Substitutions in a minibinder against a sigma factor-like DNA-binding protein

The surface covered by the binder was mostly helical, a strip of aliphatic side chains bordered by charged residues and a short stretch of loop. It belonged to a sigma factor-like helix-turn-helix DNA-binding protein from Phascolarctobacterium succinatutens, and the 79-residue minibinder laid two helices against it. All structures and outcomes here were predicted by computation, not measured, and real binding may differ.

Target sequence: MDKNQLKAILRSDWSLDEEIQSYKERIVVSRARAEKNTPHYGPQTGGGGDGKRMENDVISVLDEESYLLELIDKRQRELRKVIGYIELLPKSPMRAVLHKRYINYHTFEQIAAELHYSWQNVHRLHSKALDYILHEVNKGNT

Starting binder: NEEEEESVKKMIRIIKARMKQHKKLEKRFDPEVKEIFVEAWRLIIIVLKYLVGKTKDPELKKEAKELLKEAEEELKKNQ

In silico complex, binder last:
Amino acid sequence: MDKNQLKAILRSDWSLDEEIQSYKERIVVSRARAEKNTPHYGPQTGGGGDGKRMENDVISVLDEESYLLELIDKRQRELRKVIGYIELLPKSPMRAVLHKRYINYHTFEQIAAELHYSWQNVHRLHSKALDYILHEVNKGNT
Amino acid sequence: NEEEEESVKKMIRIIKARMKQHKKLEKRFDPEVKEIFVEAWRLIIIVLKYLVGKTKDPELKKEAKELLKEAEEELKKNQ
């Protein structure tokens, strides 16, 4: 495994978290439409529609909920992998940098401020952490 | 009419299958997922109340009422 492959693994949950939040917002809108088109929601505005339209709206919400649950489950699996790599590190400073970077989604500038480190020191710790993890992973493959 | 009763039957079948899936999945997930399930049960209840009122078929009405009672119990467990 090379350094780019490791970074890709450590970032694997980032886009999932964004997609999950976006889908939660989408479902709120979809659910509101389904409730409006169900007659008990509103006699003049929500109840007069085509029965097929109500059915399609409800089925859409149910499908979107299933997909959202699949995304959440996948994110949890990716997070367990990320935590597993971080736990290979022996030193607290390197673990703290990787945790803030890859689990909390902080920028290097934020990490430096939070840990009271220089920007250069954060970058050095990050690079050393990745090199250490790569050594441990590639040692196991030999 | 007959098309409407077939639609009601189809919706009851879909909702019943989904309620069974929800009950299994709730046990596997943490509090973040719990909020999703509360809203899902709320919608299911709204639709089941509509179906109970819409169908003239006594067997479909009985089935929808049983599912509605079950869904209301599940919502209470999550509140």
């Amino acid at each position: 495994m090379d350094k780019n492959q490791l970074k890709a693994i450590l970032r694997s949950d980032w886009s999932l978290d964004e997609e999950i939040q976006s889908y939660k917002e989408r479902i709120v809108v979809s659910r509101a439409r389904a409730e409006k088109n169900t007659p008990h929601y509103g006699p003049q505005t929500g109840g007069g529609g085509d029965g097929k339209r109500m059915e399609n709206d409800v089925i859409s919400v149910l499908d979107e909920e299933s997909y959202l649950l699949e995304l959440i489950d996948k994110r949890q699996r990716e997070l367990r992998k990320v935590i597993g790599y971080i736990e290979l590190l022996p030193k607290s400073p390197m673990r703290a940098v990787l945790h803030k970077r890859y689990i909390n989604y902080h920028t290097f500038e934020q990490i430096a401020a939070e840990l009271h480190y220089s920007w250069q020191n954060v970058h050095r710790l990050h690079s050393k952490a990745l090199d250490y993890i790569l050594h441990e992973v590639n040692k196991g493959n030999t | 009419n007959e098309e409407e009763e077939e639609s009601v039957k189809k919706m009851i079948r879909i909702i019943k299958a989904r309620m069974k899936q929800h009950k299994k999945l709730e046990k596997r997930f943490d509090p973040e997922v719990k909020e999703i399930f509360v809203e899902a049960w709320r919608l299911i209840i709204i639709v089941l109340k509509y179906l109970v009122g819409k169908t003239k078929d006594p067997e479909l009405k009985k089935e929808a009422k049983e599912l509605l009672k079950e869904a209301e119990e599940e919502l209470k467990k999550n509140q």

Each design was made from the best one so far, called the parent sequence. Substitutions always refer to the binder.

1. The first design combined S7P, R18M, E32F and K49N, and the predicted verdict was neutral. The binder gave up hydrogen bonds to target Glu55 and the Leu62 backbone, along with salt bridges to target Lys24 and Arg75. New contacts may have compensated: its Asn49 hydrogen-bonded to target Tyr41, and its Lys10 paired with target Glu55.

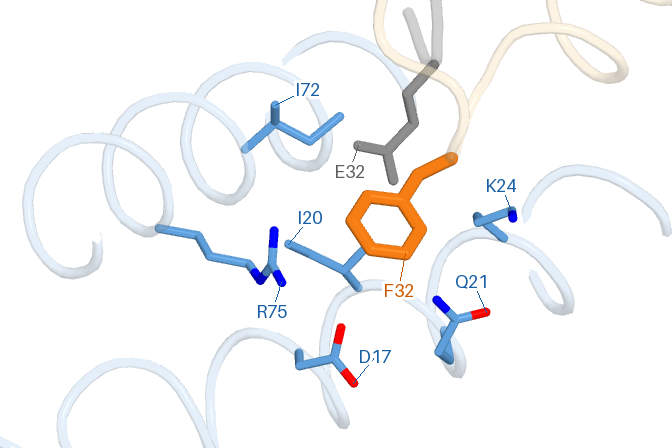
E32F beside target Gln21, Lys24 and Arg75, with the old side chain gray, the new one orange and target residues blue. Only one of the repeated predictions is pictured each time, with dashes for its possible hydrogen bonds; some don't hold up in repeat predictions, and the text doesn't count them.

2. For the binder carrying R18K, I36P, F37Y and L43H, the modelled association was on par with the parent sequence. In a shifted pose, Lys18 formed a salt bridge with target Asp63, and His43 hydrogen-bonded to target Glu65. Against this, Ile46 left target Glu35 and Thr38, and the bridge to target Arg75 opened.

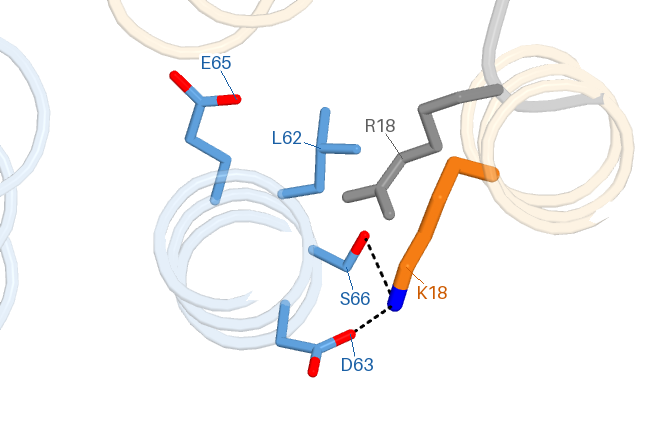
R18K with target Leu62, Asp63, Glu65 and Ser66.

3. With E32D, F37I, V47A and Y50L, predicted binding went down. Ile37 failed to keep the phenylalanine's contact with target Leu69. The binder shifted, leaving Ala47 against target Leu62 instead of Val58, while Leu50 traded target Thr38 for Asp57 and Val58. Shrinking three hydrophobic side chains at once probably loosened the fit.

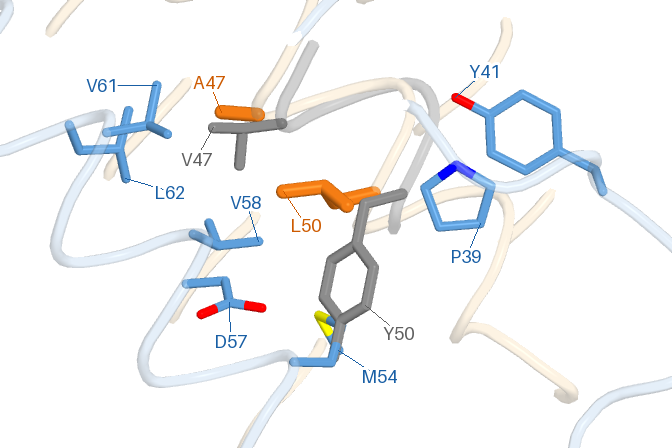
Y50L and V47A near target Pro39, Met54, Val58 and Leu62, with the old binder superposed on the new pose.

4. Next came S7G, E32Q, E39Y and A40R, computed as a loss. Arg40 reached target Leu62 and paired with Glu65, which alanine had only grazed, and Tyr39 stayed on target Arg31. Positions 7 and 32 lost their polar contacts, but design 1 had tolerated that, so the contacts did not clearly explain the decline.

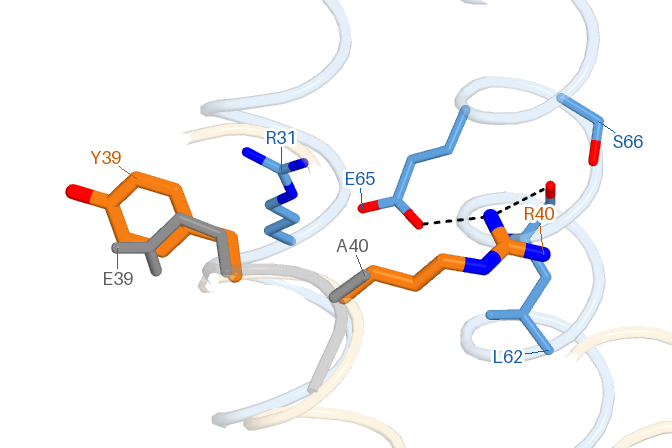
A40R and E39Y with target Arg31, Leu62 and Glu65.

5. With I14M, A40E, I46D and V47G, association was predicted to be strongly disfavored relative to the parent sequence. The binder could not be placed reliably, so there were no new contacts to read. Plausibly, the added carboxylates were repelled by target Glu65 and Glu35, while glycine removed the packing on target Val58 and destabilized the binder's second helix.

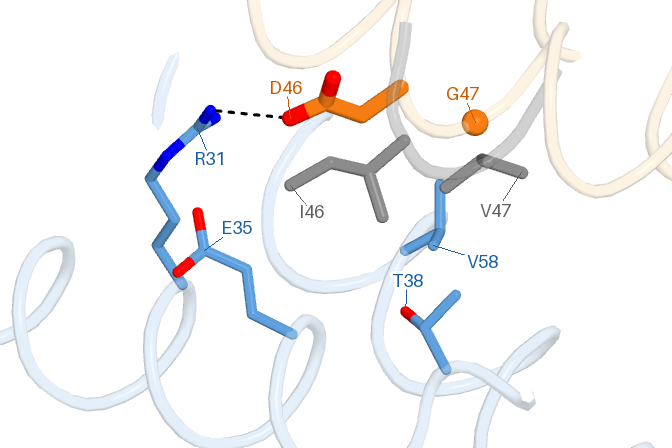
I46D and V47G with target Glu35, Thr38 and Val58.

6. Under K10R and A40K, expected binding stayed put. Both positions had made only glancing contact; now Arg10 formed a salt bridge with target Glu55, and Lys40 lay against target Glu65. Arg10 also sat near the like charge of target Lys52, which may have offset any benefit.

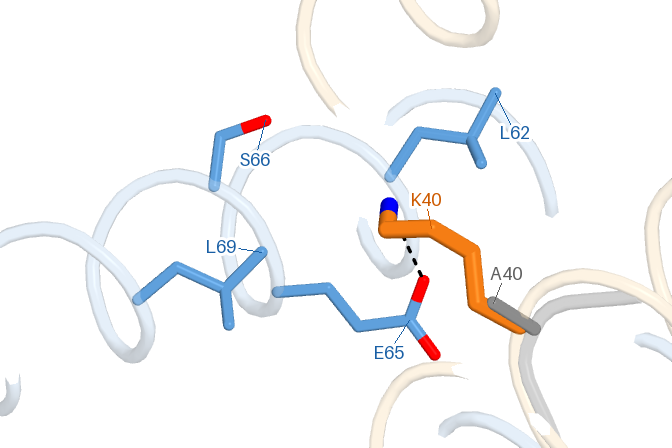
A40K among target Leu62, Glu65, Ser66 and Leu69.

7. The pair I14V and R18K drew a neutral prediction. Valine, one carbon smaller, no longer reached target Ile59. Lys18 stayed against target Leu62 but exchanged the arginine's backbone hydrogen bond for a salt bridge to target Asp63. Gains and losses apparently balanced, and the starting binder remained the parent sequence.

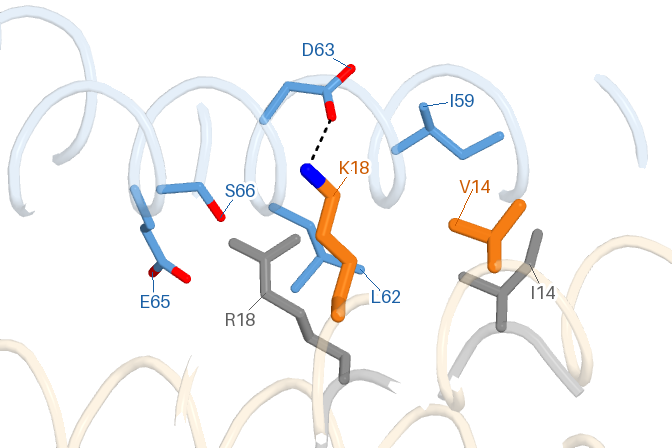
R18K and I14V with target Ile59, Leu62 and Asp63.

8. For the binder carrying Q21E and L43F, the computed association was favored over the parent sequence. On the second helix, Leu43 had touched only target Val61, whereas Phe43 spanned target Arg31, Ala34, Glu35, Val58 and Val61. Glu21 made no lasting contact, so a ring filling the space between target helices was the likelier cause, although neither substitution was tested alone. Both were carried forward.

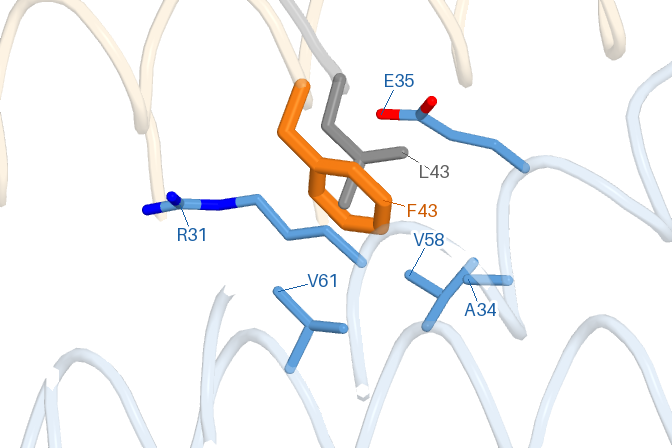
L43F among target Arg31, Ala34, Glu35, Val58 and Val61.

9. With R28L, E32L, F43M and I46V, predicted binding fell sharply. The leucines abolished salt bridges to target Asp73, Lys24 and Arg75. Met43 only brushed the five target residues that had surrounded the ring, and Val46 lost target Glu35. Giving up charge pairing and central packing together probably accounted for the size of the drop.

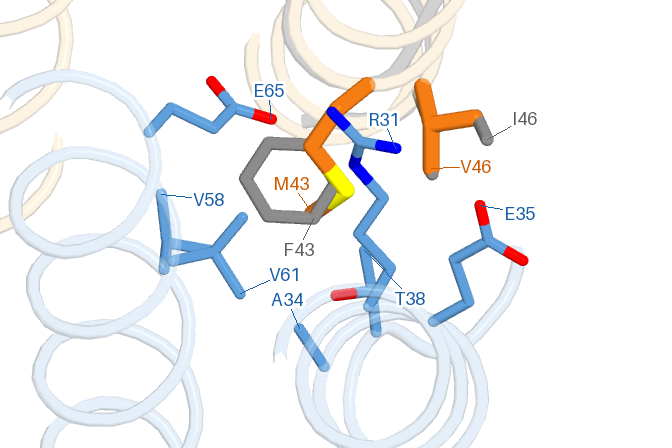
F43M and I46V with target Arg31, Ala34, Glu35, Thr38, Val58 and Val61.

10. For E32Q and G53F, the modelled verdict was neutral. Gln32, in the binder's loop, let go of target Lys24 and Arg75, while Phe53 merely skimmed target Pro39 and His40. This suggested that the Glu32 salt bridges were worth little, as is common for ion pairs exposed to water.

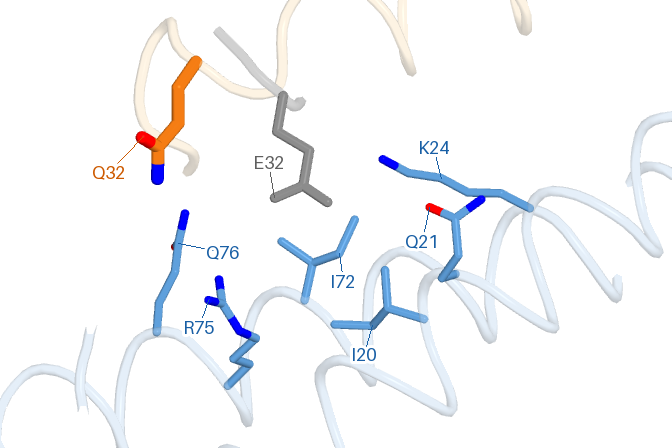
E32Q near target Lys24, Ile72 and Arg75.

11. The binder with S7K and F43Y was predicted to associate less favorably than the parent sequence. Lys7 lost the serine's hydrogen bonds to target Glu55 and the Gly51 backbone. Tyr43 kept target Ala34, Val58 and Val61 but lost Arg31 and Glu35. The site may have accommodated a hydroxyl poorly, though either substitution could have been responsible.

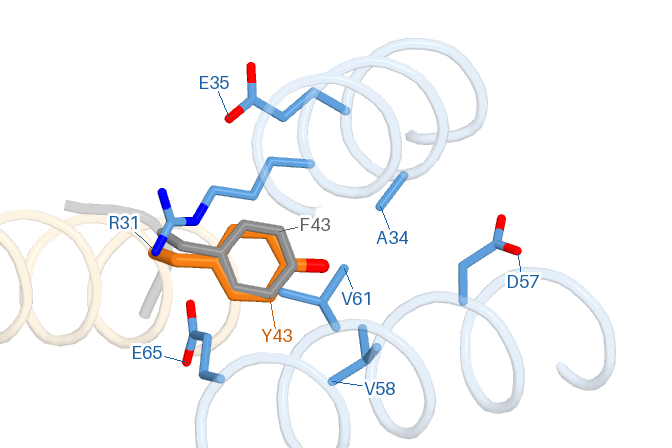
F43Y with target Arg31, Ala34, Glu35, Val58 and Val61.

12. With I12L and A40I, computed binding held level. Position 12 had no stable target contact before or after. Ile40 extended beyond alanine's reach to rest on target Glu65 and Leu69, but binder Ile36 came off target Leu68, perhaps cancelling the gain. Neither substitution was kept from this design.

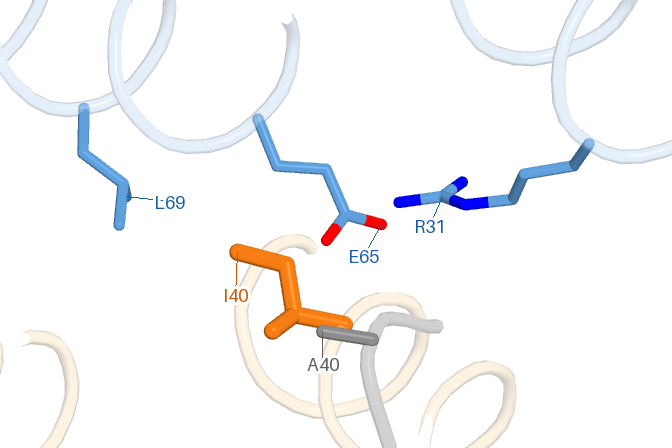
A40I with target Arg31, Glu65 and Leu69.

13. The set M11L, L25Y, F29L and A40I came out as a predicted gain. Leu11 added target Val58 and Ile59 to the methionine's contacts with Met54 and Glu55. Tyr25 covered target Leu69, Glu70 and Asp73, where leucine had hardly reached, and Leu29 brought a previously unengaged loop position onto target Ile72 and Asp73. Ile40 packed as in design 12, so the improvement probably needed at least one of the other three substitutions. All four entered the parent sequence.

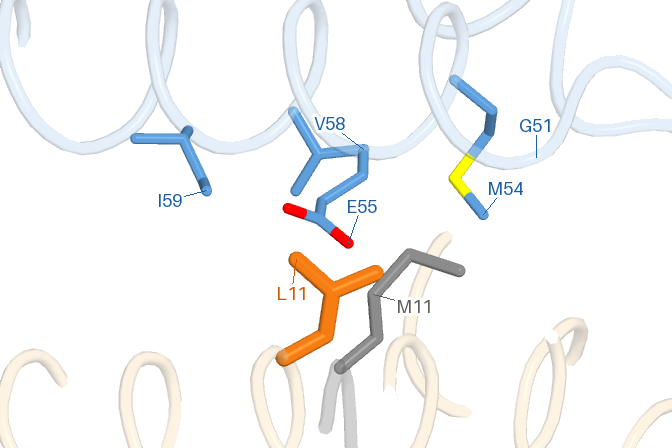
M11L against target Met54, Glu55, Val58 and Ile59.

14. For the binder carrying E4L and I15L, expected association matched the new parent sequence. Position 4 remained off the interface, and Leu15 firmed up a marginal contact with target Leu62. Binder Arg18 and Phe43 already touched that residue, so there may have been little left to bury.

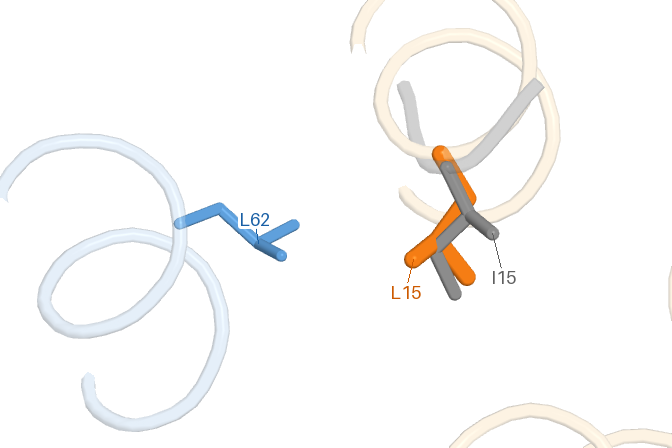
I15L beside target Leu62.

15. With R28K and D57N, predicted binding stayed about where it was. Lys28 preserved the salt bridge to target Asp73, although it lay near the positive charge of target Arg77 and the backbone hydrogen bond to target Gln76 disappeared. Either base seemed adequate here. Binder position 57, in a loop, made no steady contact in either form.

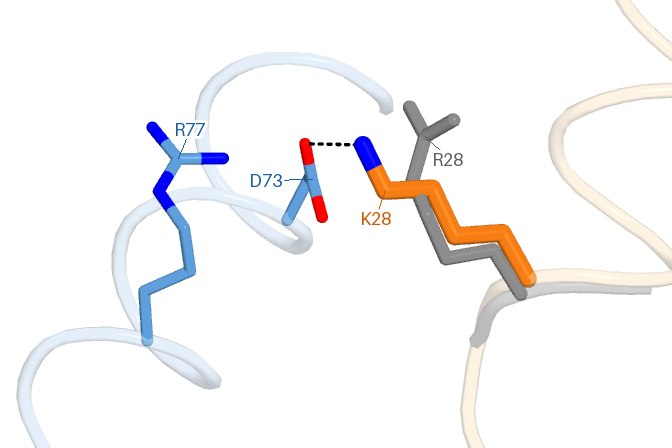
R28K with target Asp73 and Arg77.

16. The computed verdict on I15S and R18Y was neutral. Ser15, like isoleucine, only grazed target Leu62. Tyr18 lay across target Leu62, Asp63 and Ser66, replacing the salt bridge to Asp63 with a hydrogen bond. A long side chain with a polar tip apparently served without a charge.

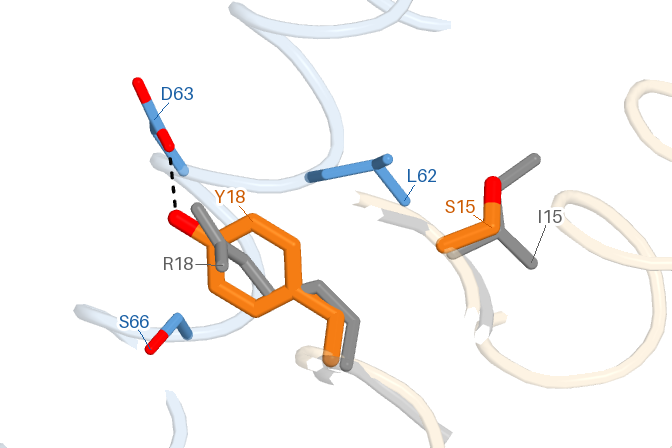
R18Y and I15S with target Leu62, Asp63 and Ser66.

17. With E39A and F43L, modelled association was disfavored relative to the parent sequence. Ala39 settled against target Arg31, which glutamate had scarcely touched. Leu43 held four of the ring's partners but lost target Val58 and Leu62, and binder Leu11 slipped off target Ile59. Read alongside design 8, this pointed again to the phenyl ring.

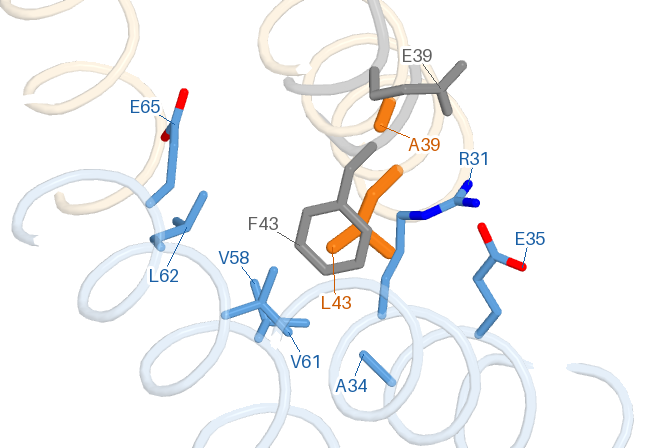
F43L and E39A with target Arg31, Ala34, Glu35, Val58, Val61 and Leu62.

18. Under H22R, I46S, K49R and G53R, expected binding declined. Arg22 traded packing on target Leu69 for a salt bridge to Glu65. Ser46 lost target Glu35, Arg49 lost target Tyr41, and Arg53 hardly reached target His40. The added charge pairing apparently did not repay the lost packing.

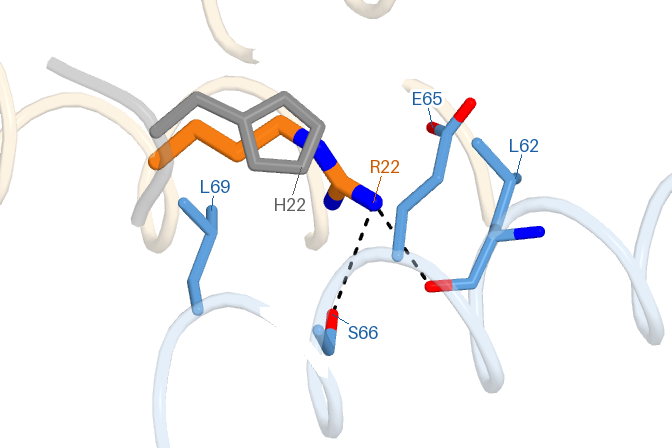
H22R with target Leu62, Glu65, Ser66 and Leu69.

The best binder overall was design 13, which carried M11L, Q21E, L25Y, F29L, A40I and L43F. It was predicted to bind far better than the starting binder, with a confidently modelled interface.

Final binder: NEEEEESVKKLIRIIKARMKEHKKYEKRLDPEVKEIFVEIWRFIIIVLKYLVGKTKDPELKKEAKELLKEAEEELKKNQ

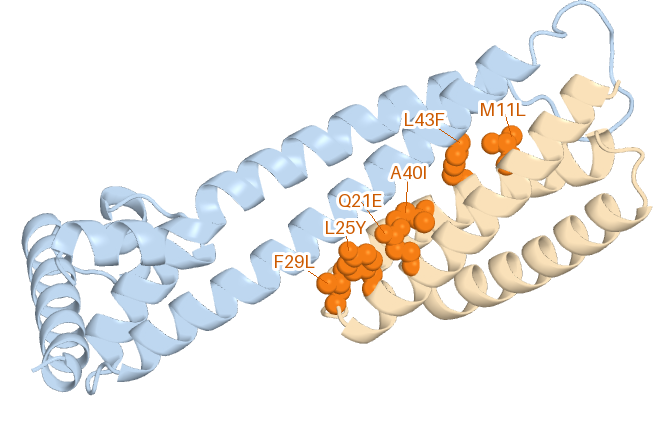
The final complex, with the target pale blue, the binder pale orange and side chains that differ from the start as orange spheres.

The predictions favored broad hydrophobic coverage of the target helix running from Met54 to Asp73. The clearest preference was for phenylalanine at binder position 43, between target Ala34, Val58 and Val61; designs replacing it with methionine, tyrosine or leucine all fared worse, though each carried other substitutions. Binder Leu11, Tyr25, Leu29 and Ile40 were favored as a group, while its Phe37, Ile46, Val47 and Tyr50 supplied packing that persisted from the start.

At the polar edges the predictions were more permissive. Binder position 18 accepted arginine, lysine, methionine or tyrosine against target Leu62, position 28 took either arginine or lysine opposite target Asp73, and the salt bridges from position 32 were dispensable. Extra ion pairs brought no evident gain. The changes to avoid were loss of Phe43 and smaller or polar residues at binder positions 46 and 47, which appeared only in designs predicted to bind more weakly.